The target is a bacterial CheW-like domain-containing protein.

Target sequence: MTGEADSAAIATPPSGSRFILAQLDRLTLVFPANLVAETLLIERSQILPIPFYSSVVLGCIHHAGQLVPLVVTDALFGISSPLTKERLTVVRLGEQAQKFAGVGLVVERFLSSQTSEQLPAEIFNSDLYFPATESDATLKLFRTQLLSDELFLPQRWAASTSRS

Starting binder sequence: MLEELIKKGIELADSIDGVSDEEKSEYTKLYVSLNKAKEQGISEEELIEGQVKISPPKYRKEAKIYARKMIKILKEKEKQ

Backbone model:
């Protein structure tokens, strides 16, 4: 393995590494705990809308003296789930997320914290684990590569491109 | 009240000529955000700085210019 990206894609996590599991509809998103600064429960009324960015950007909240941008995490996976709850669960990324540090990912709810040994090994090789039955959740390993700079570029409203 | 802010934002956005329904929705968001930030004691400049921090560093200057331009348009319509 010669590339850093290739090595990271197939790296087995250290024994006992912790992961935070969060629900997104039928998908369970698996966050390496070292990417997470904190989880928050916020009220929709706290959200300041952010105009002129991709609809993936829900808005921001004022938290601990900073404005924390919020991402509609469902939208990253093509999931159309309405945000109907008054209280929203947010996974705020920490310093290990590098240029995305401080970004808040809105999820449906927190599920659990687990160690690497409690998770199917397949998720670390391929990012996904497809359960044998459709009633079980699909697991998706969160990597910062799921976020791109293009999600966070300010949008100029070029009238012709947004309609076509 | 949030509902009242949204209604006023929609009315104001509707008055902006030559913009699409999507653009009007964005101006409504801007009106709401400015007023909610004011209620929370967040200055207009703090709001702009906080919002553009979502952008990669190399695009933040452009994002600030754009945000200020849109705020100016909205404020001009509010005065009318």
């Amino acid at each position: 393995m010669t590339g850093e990206a290739d090595s990271a894609a197939i790296a087995t996590p250290p024994s006992g590494s912790r992961f935070i599991l969060a629900q997104l509809d039928r998908l369970t998103l698996v966050f390496p705990a070292n990417l997470v600064a904190e989880t928050l429960l916020i009220e929709r009324s706290q959200i300041l809308p952010i105009p002129f960015y991709s609809s993936v950007v829900l808005g921001c909240i004022h938290h601990a003296g900073q404005l924390v941008p919020l991402v509609v995490t469902d939208a990253l996976f093509g999931i159309s789930s309405p945000l109907t709850k008054e209280r929203l669960t947010v996974v705020r990324l920490g310093e290990q997320a590098q240029k995305f540090a401080g970004v808040g990912l809105v999820v449906e709810r927190f599920l659990s914290s687990q160690t690497s040994e409690q998770l199917p090994a397949e998720i670390f090789n391929s990012d996904l684990y497809f359960p044998a039955t459709e009633s079980d959740a699909t697991l998706k390993l969160f990597r910062t590569q799921l976020l791109s700079d293009e999600l966070f570029l300010p949008q100029r409203w070029a009238a012709s491109t947004s309609r076509s | 009240m949030l509902e009242e802010l949204i209604k006023k934002g929609i009315e104001l956005a509707d008055s902006i000529d030559g913009v699409s329904d999507e653009e009007k929705s964005e101006y409504t968001k801007l009106y709401v955000s400015l007023n909610k930030a004011k209620e929370q004691g967040i200055s207009e400049e703090e709001l702009i700085e906080g919002q553009v921090k979502i952008s990669p560093p190399k695009y933040r200057k452009e994002a600030k210019i754009y945000a200020r331009k849109m705020i100016k348009i909205l404020k001009e319509k509010e005065k009318q």

All structures and outcomes here are computed, not measured in an assay.

Is the binder substitution Lys29Asn likely to improve, impair or maintain binding?

Prediction: It likely impairs binding. On helix 2, lysine lies against target Pro49 and Pro51, while the shorter asparagine reaches only Pro49. Binder Ile54 also loses target Tyr53. The starting design remains the baseline, which changes only when a round improves on it.

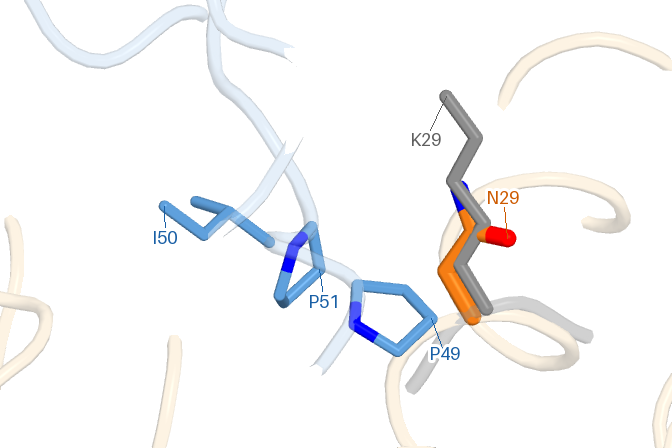
Lys29Asn, with the old side chain gray, the new one orange, and target Pro49, Ile50 and Pro51 blue. These views use one predicted model apiece and draw its polar contacts as dashes; the text follows the consensus of the predictions, so the two can differ.

Does Leu30Phe with Gly50Ser leave affinity intact?

Prediction: No, computed affinity drops sharply. Leu30 rests on target Pro51, and Gly50, on helix 3, grazes target Leu67. Both replacements are larger and might crowd the interface, but the variant cannot be placed reliably enough to tell.

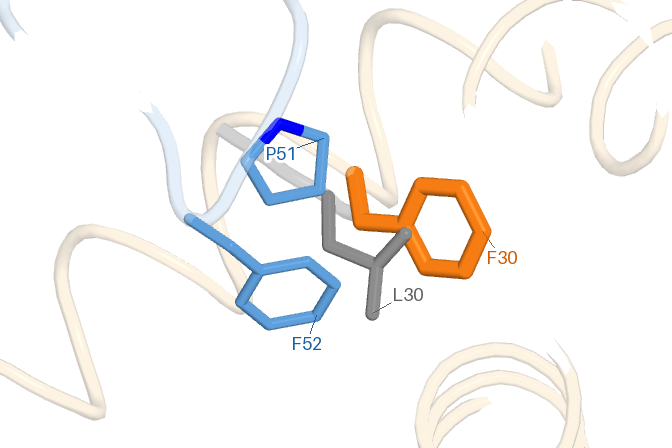
Leu30Phe beside target Pro51 and Phe52.

Is Ser33Ala with Leu47Phe bad news for binding?

Prediction: Yes, modelled binding suffers. Alanine still touches target Pro49 but lacks the hydroxyl that hydrogen-bonds to its backbone. Position 47, on helix 3, stays peripheral, and binder Gln51 shifts its hydrogen bond from target Pro49 to Pro51. The missing hydroxyl is a plausible cause, though neither substitution is tested alone.

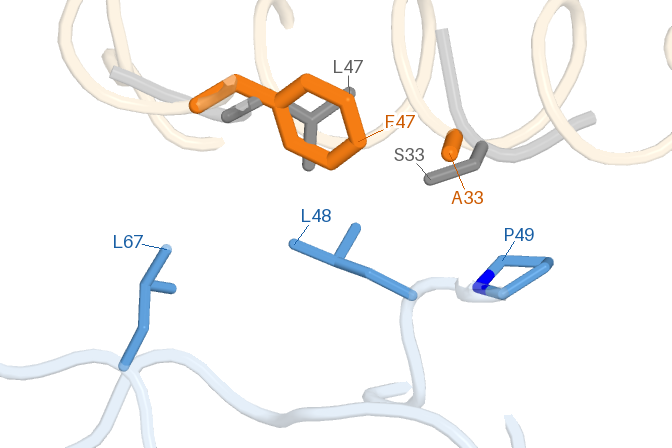
Ser33Ala and Leu47Phe with target Leu48, Pro49 and Leu67.

Is the variant with Ile6Val and Gln51Leu a poorer binder than the baseline?

Prediction: No, it is expected to bind better, and both substitutions carry forward. On helix 3, Leu51 gives up glutamine's hydrogen bond to target Pro49, keeps Ile50, adds Pro51 and bonds to Tyr53 through its own backbone. Leucine plausibly suits this nonpolar patch. Position 6, on helix 1, makes no lasting target contact but could contribute indirectly.

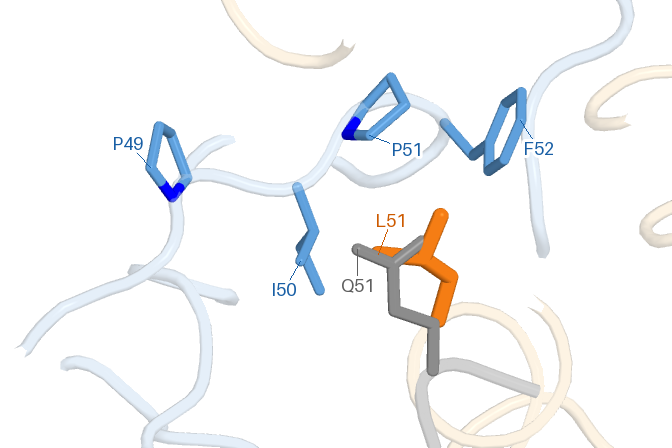
Gln51Leu with target Pro49, Ile50, Pro51 and Phe52.

Should Gly50Phe with Ser55Ile strengthen, weaken or preserve binding?

Prediction: It likely weakens binding greatly. Phe50 spreads across target Ile50, Cys60 and Leu67 through Pro69. In the loop after helix 3, Ile55 touches target Tyr53 and Pro154 but loses serine's hydrogen bond to Tyr53. That loss, or the added bulk, may outweigh the extra contact.

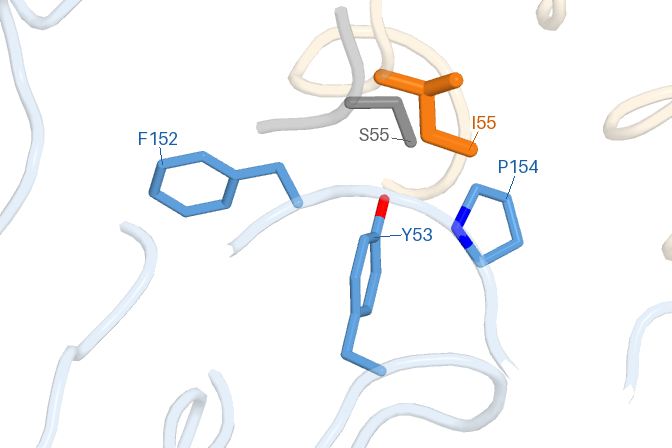
Ser55Ile with target Tyr53, Phe152 and Pro154.

Does affinity hold up under Glu23Tyr and Glu26Val?

Prediction: No, predicted affinity falls steeply. Tyr23 trades a salt bridge with target Arg163 for contacts with Arg156, Ala159 and Ser160. Val26 keeps target Pro51 but loses the hydrogen bond to the Phe52 backbone. Removing two helix 2 acids near target arginines may be costly.

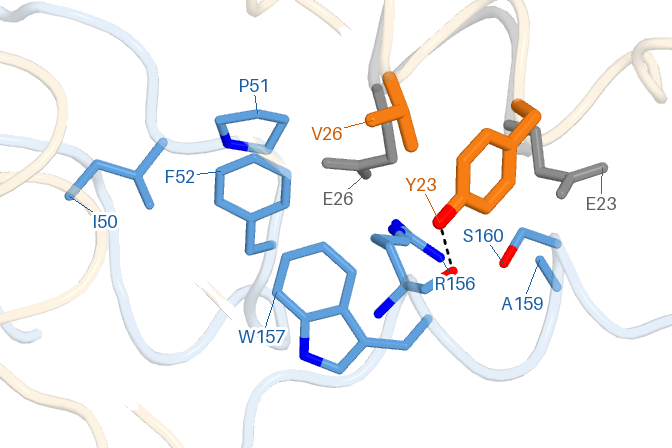
Glu23Tyr and Glu26Val with target Pro51, Phe52, Arg156, Ala159 and Ser160.

On the current baseline, does Lys29Asn spell trouble?

Prediction: Yes, modelled binding suffers badly. Lysine here touches target Pro49 and Ile50, and asparagine keeps only Pro49. Shorter reach may matter, though that small change hardly explains so large a drop.

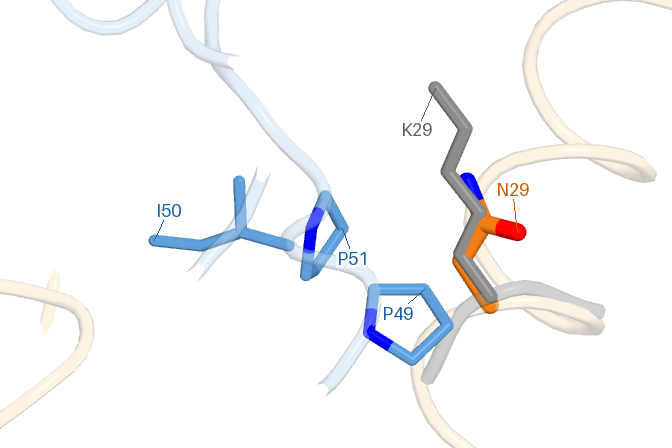
Lys29Asn beside target Pro49, Ile50 and Pro51.

Does pairing Lys29Asn with Ala67Ile make a poorer binder than the baseline?

Prediction: No, the pair is computed to bind better, and both join the baseline. On helix 4, Ile67 settles against target Phe52, which alanine only brushes. Asn29 now hydrogen-bonds to the target Ile50 backbone, although binder Glu26 loses its bond to target Phe52. Since Lys29Asn alone fares badly in the previous round, Ala67Ile makes the difference, probably by covering the aromatic ring more fully.

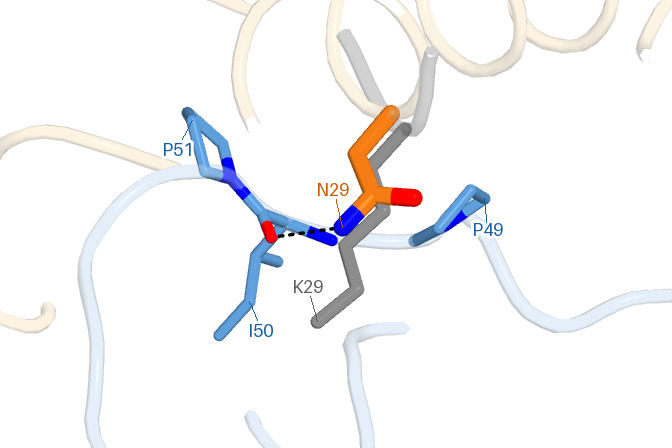
Lys29Asn with target Pro49, Ile50 and Pro51.

Would Lys36Thr with Gln40Ser improve, impair or maintain binding?

Prediction: It likely impairs binding severely. Late in helix 2, Lys36 hydrogen-bonds to the backbone of target Ser45 and Ile47, whereas threonine merely touches Leu48. Position 40 is marginal either way, so losing lysine's long reach and amino group seems the likelier cause.

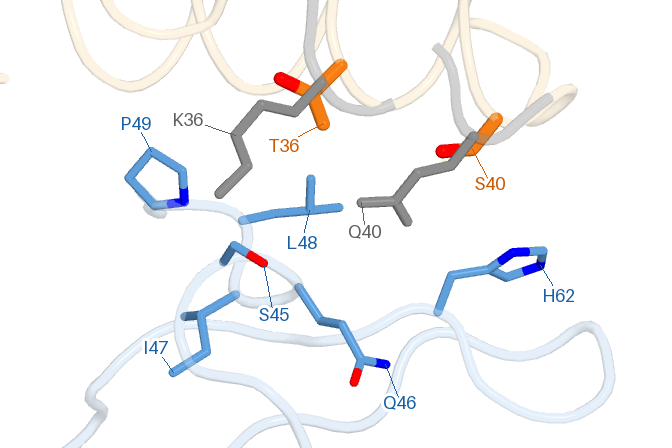
Lys36Thr and Gln40Ser with target Ser45, Ile47, Leu48 and His62.

Do Gln40His and Met70Val together leave affinity intact?

Prediction: No, expected affinity drops a long way. His40 finds no stable partner, and Val70, on helix 4, loses methionine's contact with target Phe52. Valine is probably too short to reach the ring, though this round cannot separate the two effects.

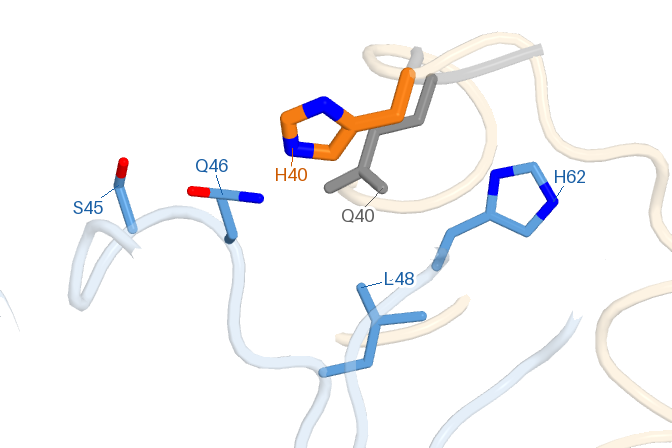
Gln40His near target Gln46, Leu48 and His62.

Is Glu62Tyr bad news for binding?

Prediction: Yes, computed binding suffers. Glu62, on helix 4, lies against target Trp157. Tyrosine could in principle stack with tryptophan, but here it makes no consistent target contact, which may explain the decline.

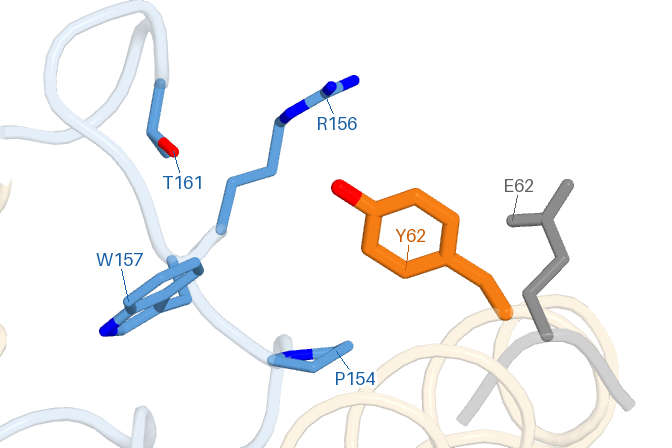
Glu62Tyr near target Pro154, Arg156 and Trp157.

Is the variant with Gln40Leu and Ile42Trp a poorer binder than the baseline?

Prediction: Yes, it is predicted to be much poorer. Leu40 gains target His62. Loop residue 42 already touches His62, and as tryptophan it hydrogen-bonds there and reaches target Gln66 and Leu67. Meanwhile, binder Glu23, Leu51 and Tyr59 lose target Arg156, Pro51 and Ala158, respectively. Bulk at this edge may shift the rest of the binder.

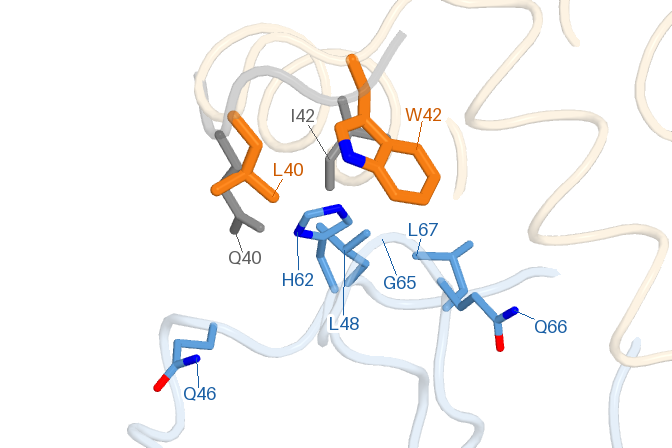
Ile42Trp and Gln40Leu with target His62, Gln66 and Leu67.

Is Glu62Val likely to raise, lower or maintain affinity?

Prediction: It likely lowers affinity greatly. Valine still touches target Trp157, but binder Asn29 loses its hydrogen bond to target Ile50, and binder Leu51 parts from target Pro51. Valine suits helices less well than glutamate, but the local contacts do not explain the drop.

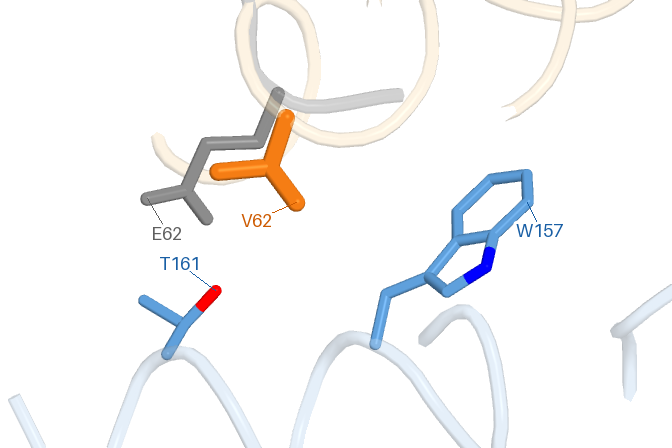
Glu62Val with target Trp157 and Thr161.

Does Ile54Leu preserve affinity?

Prediction: No, modelled affinity plunges. At the end of helix 3, isoleucine fits among target Ile50, Tyr53, Pro69 and Phe152. Leucine loses both aromatic partners, and binder Leu51 loses target Pro51 and its bond to Tyr53. The two side chains are equal in size, so branching appears to matter.

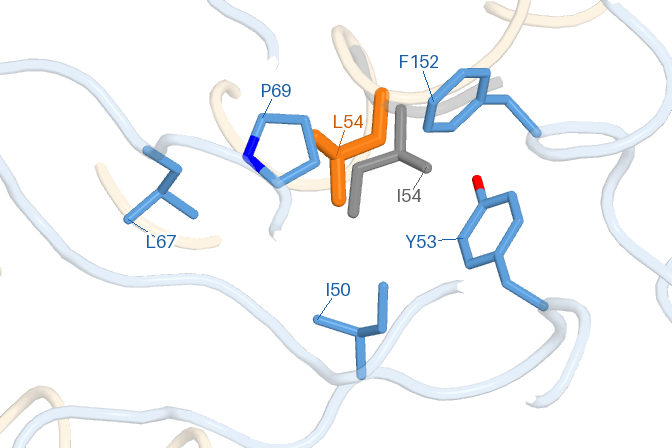
Ile54Leu among target Ile50, Tyr53, Pro69 and Phe152.

Does Glu26Met with Ser55Thr spell trouble for binding?

Prediction: Yes, predicted binding suffers. Methionine keeps target Pro51 and Phe52 and touches Arg156, but cannot form glutamate's salt bridge with it. Thr55 retains a hydrogen bond to target Tyr53 while losing serine's backbone bond and its packing against Tyr53 and Pro154. Either substitution could be responsible.

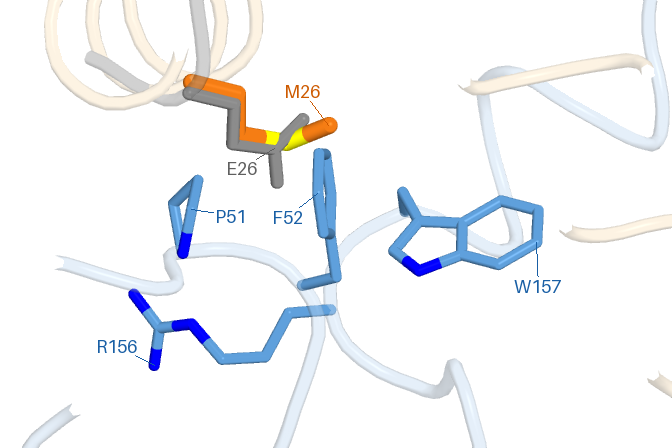
Glu26Met with target Pro51, Phe52 and Arg156.

Is the Ala63Arg variant a poorer binder than the baseline?

Prediction: Yes, it is expected to be poorer. On helix 4, alanine sits against target Trp157. Arginine instead reaches target Tyr53, Pro154 and the Pro51 backbone. Binder Glu26 regains its bond to target Phe52 but loses its salt bridge, and binder Asn29 and Leu51 lose hydrogen bonds. The long side chain seems to disturb the surrounding interface.

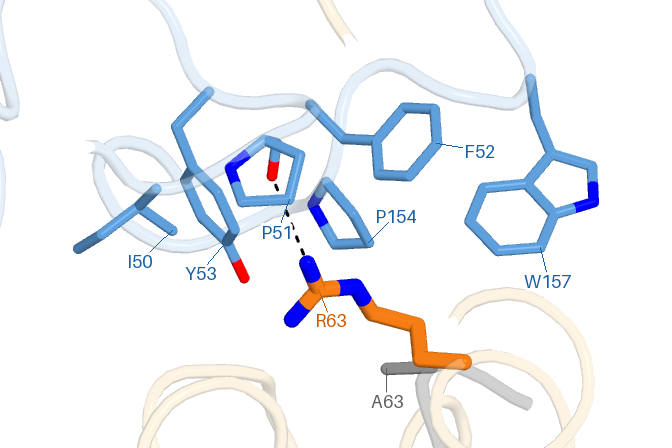
Ala63Arg with target Pro51, Tyr53, Pro154 and Trp157.

Should Glu26Asp improve, impair or maintain binding?

Prediction: It likely improves binding, and it is kept. Aspartate retains target Pro51, Phe52 and the Arg156 salt bridge while adding a hydrogen bond to the Phe52 backbone. Binder Glu22 replaces Glu23 against target Arg156. The shorter acid seems well placed to serve both polar partners at once.

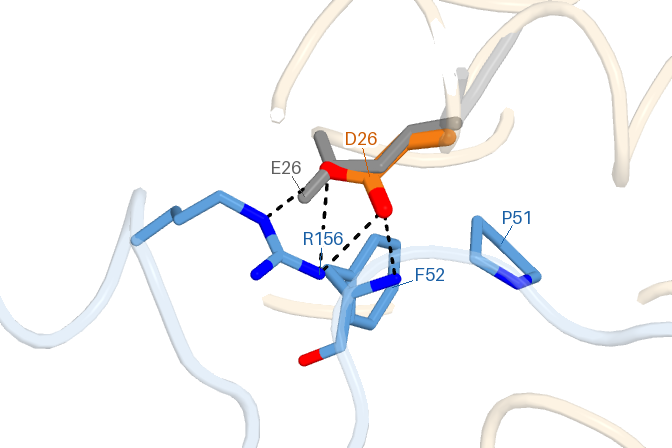
Glu26Asp with target Pro51, Phe52 and Arg156.

The best design overall carries Ile6Val, Glu26Asp, Lys29Asn, Gln51Leu and Ala67Ile. It is predicted to bind far better than the start, with a confidently modelled interface.

Final binder sequence: MLEELVKKGIELADSIDGVSDEEKSDYTNLYVSLNKAKEQGISEEELIEGLVKISPPKYRKEAKIYIRKMIKILKEKEKQ

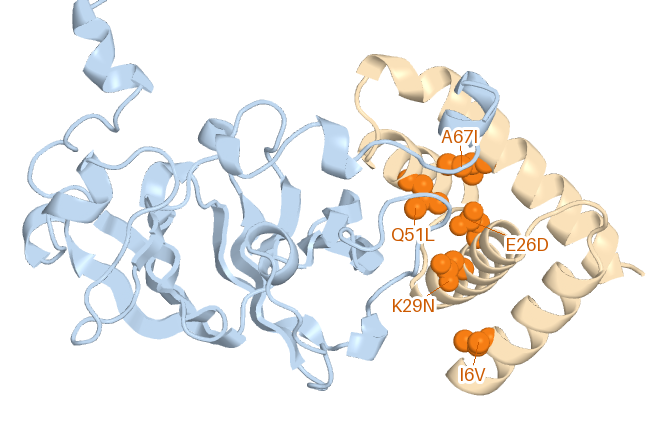
The final complex, with the target pale blue, the binder pale orange and side chains that differ from the start as orange spheres.

What does this target want from a binder?

The predictions favor closely fitted nonpolar side chains around the target stretch from Pro49 to Tyr53: leucine at binder positions 30 and 51, isoleucine at 54, and Tyr66, Ile67 and Met70 around target Phe52. Alongside, binder Pro56 and Tyr59 cover target Leu153, while binder Glu62 and the small Ala63 meet target Trp157.

They also favor polar groups that reach the target backbone, namely binder Asp26, Ser33 and Lys36, with Asp26 also pairing with target Arg156 and binder Ser55 bonding to target Tyr53. Binder Asn29 is favored only in company with Ile67.

They disfavor leucine at binder position 54, tyrosine or valine at 62, and arginine at 63. Paired substitutions suggest, less certainly, avoiding bulk at 30, 42, 50 and 55, shorter side chains at 36 and 70, and loss of the acid at 26. Extra contact tends not to help predicted binding when it displaces these interactions.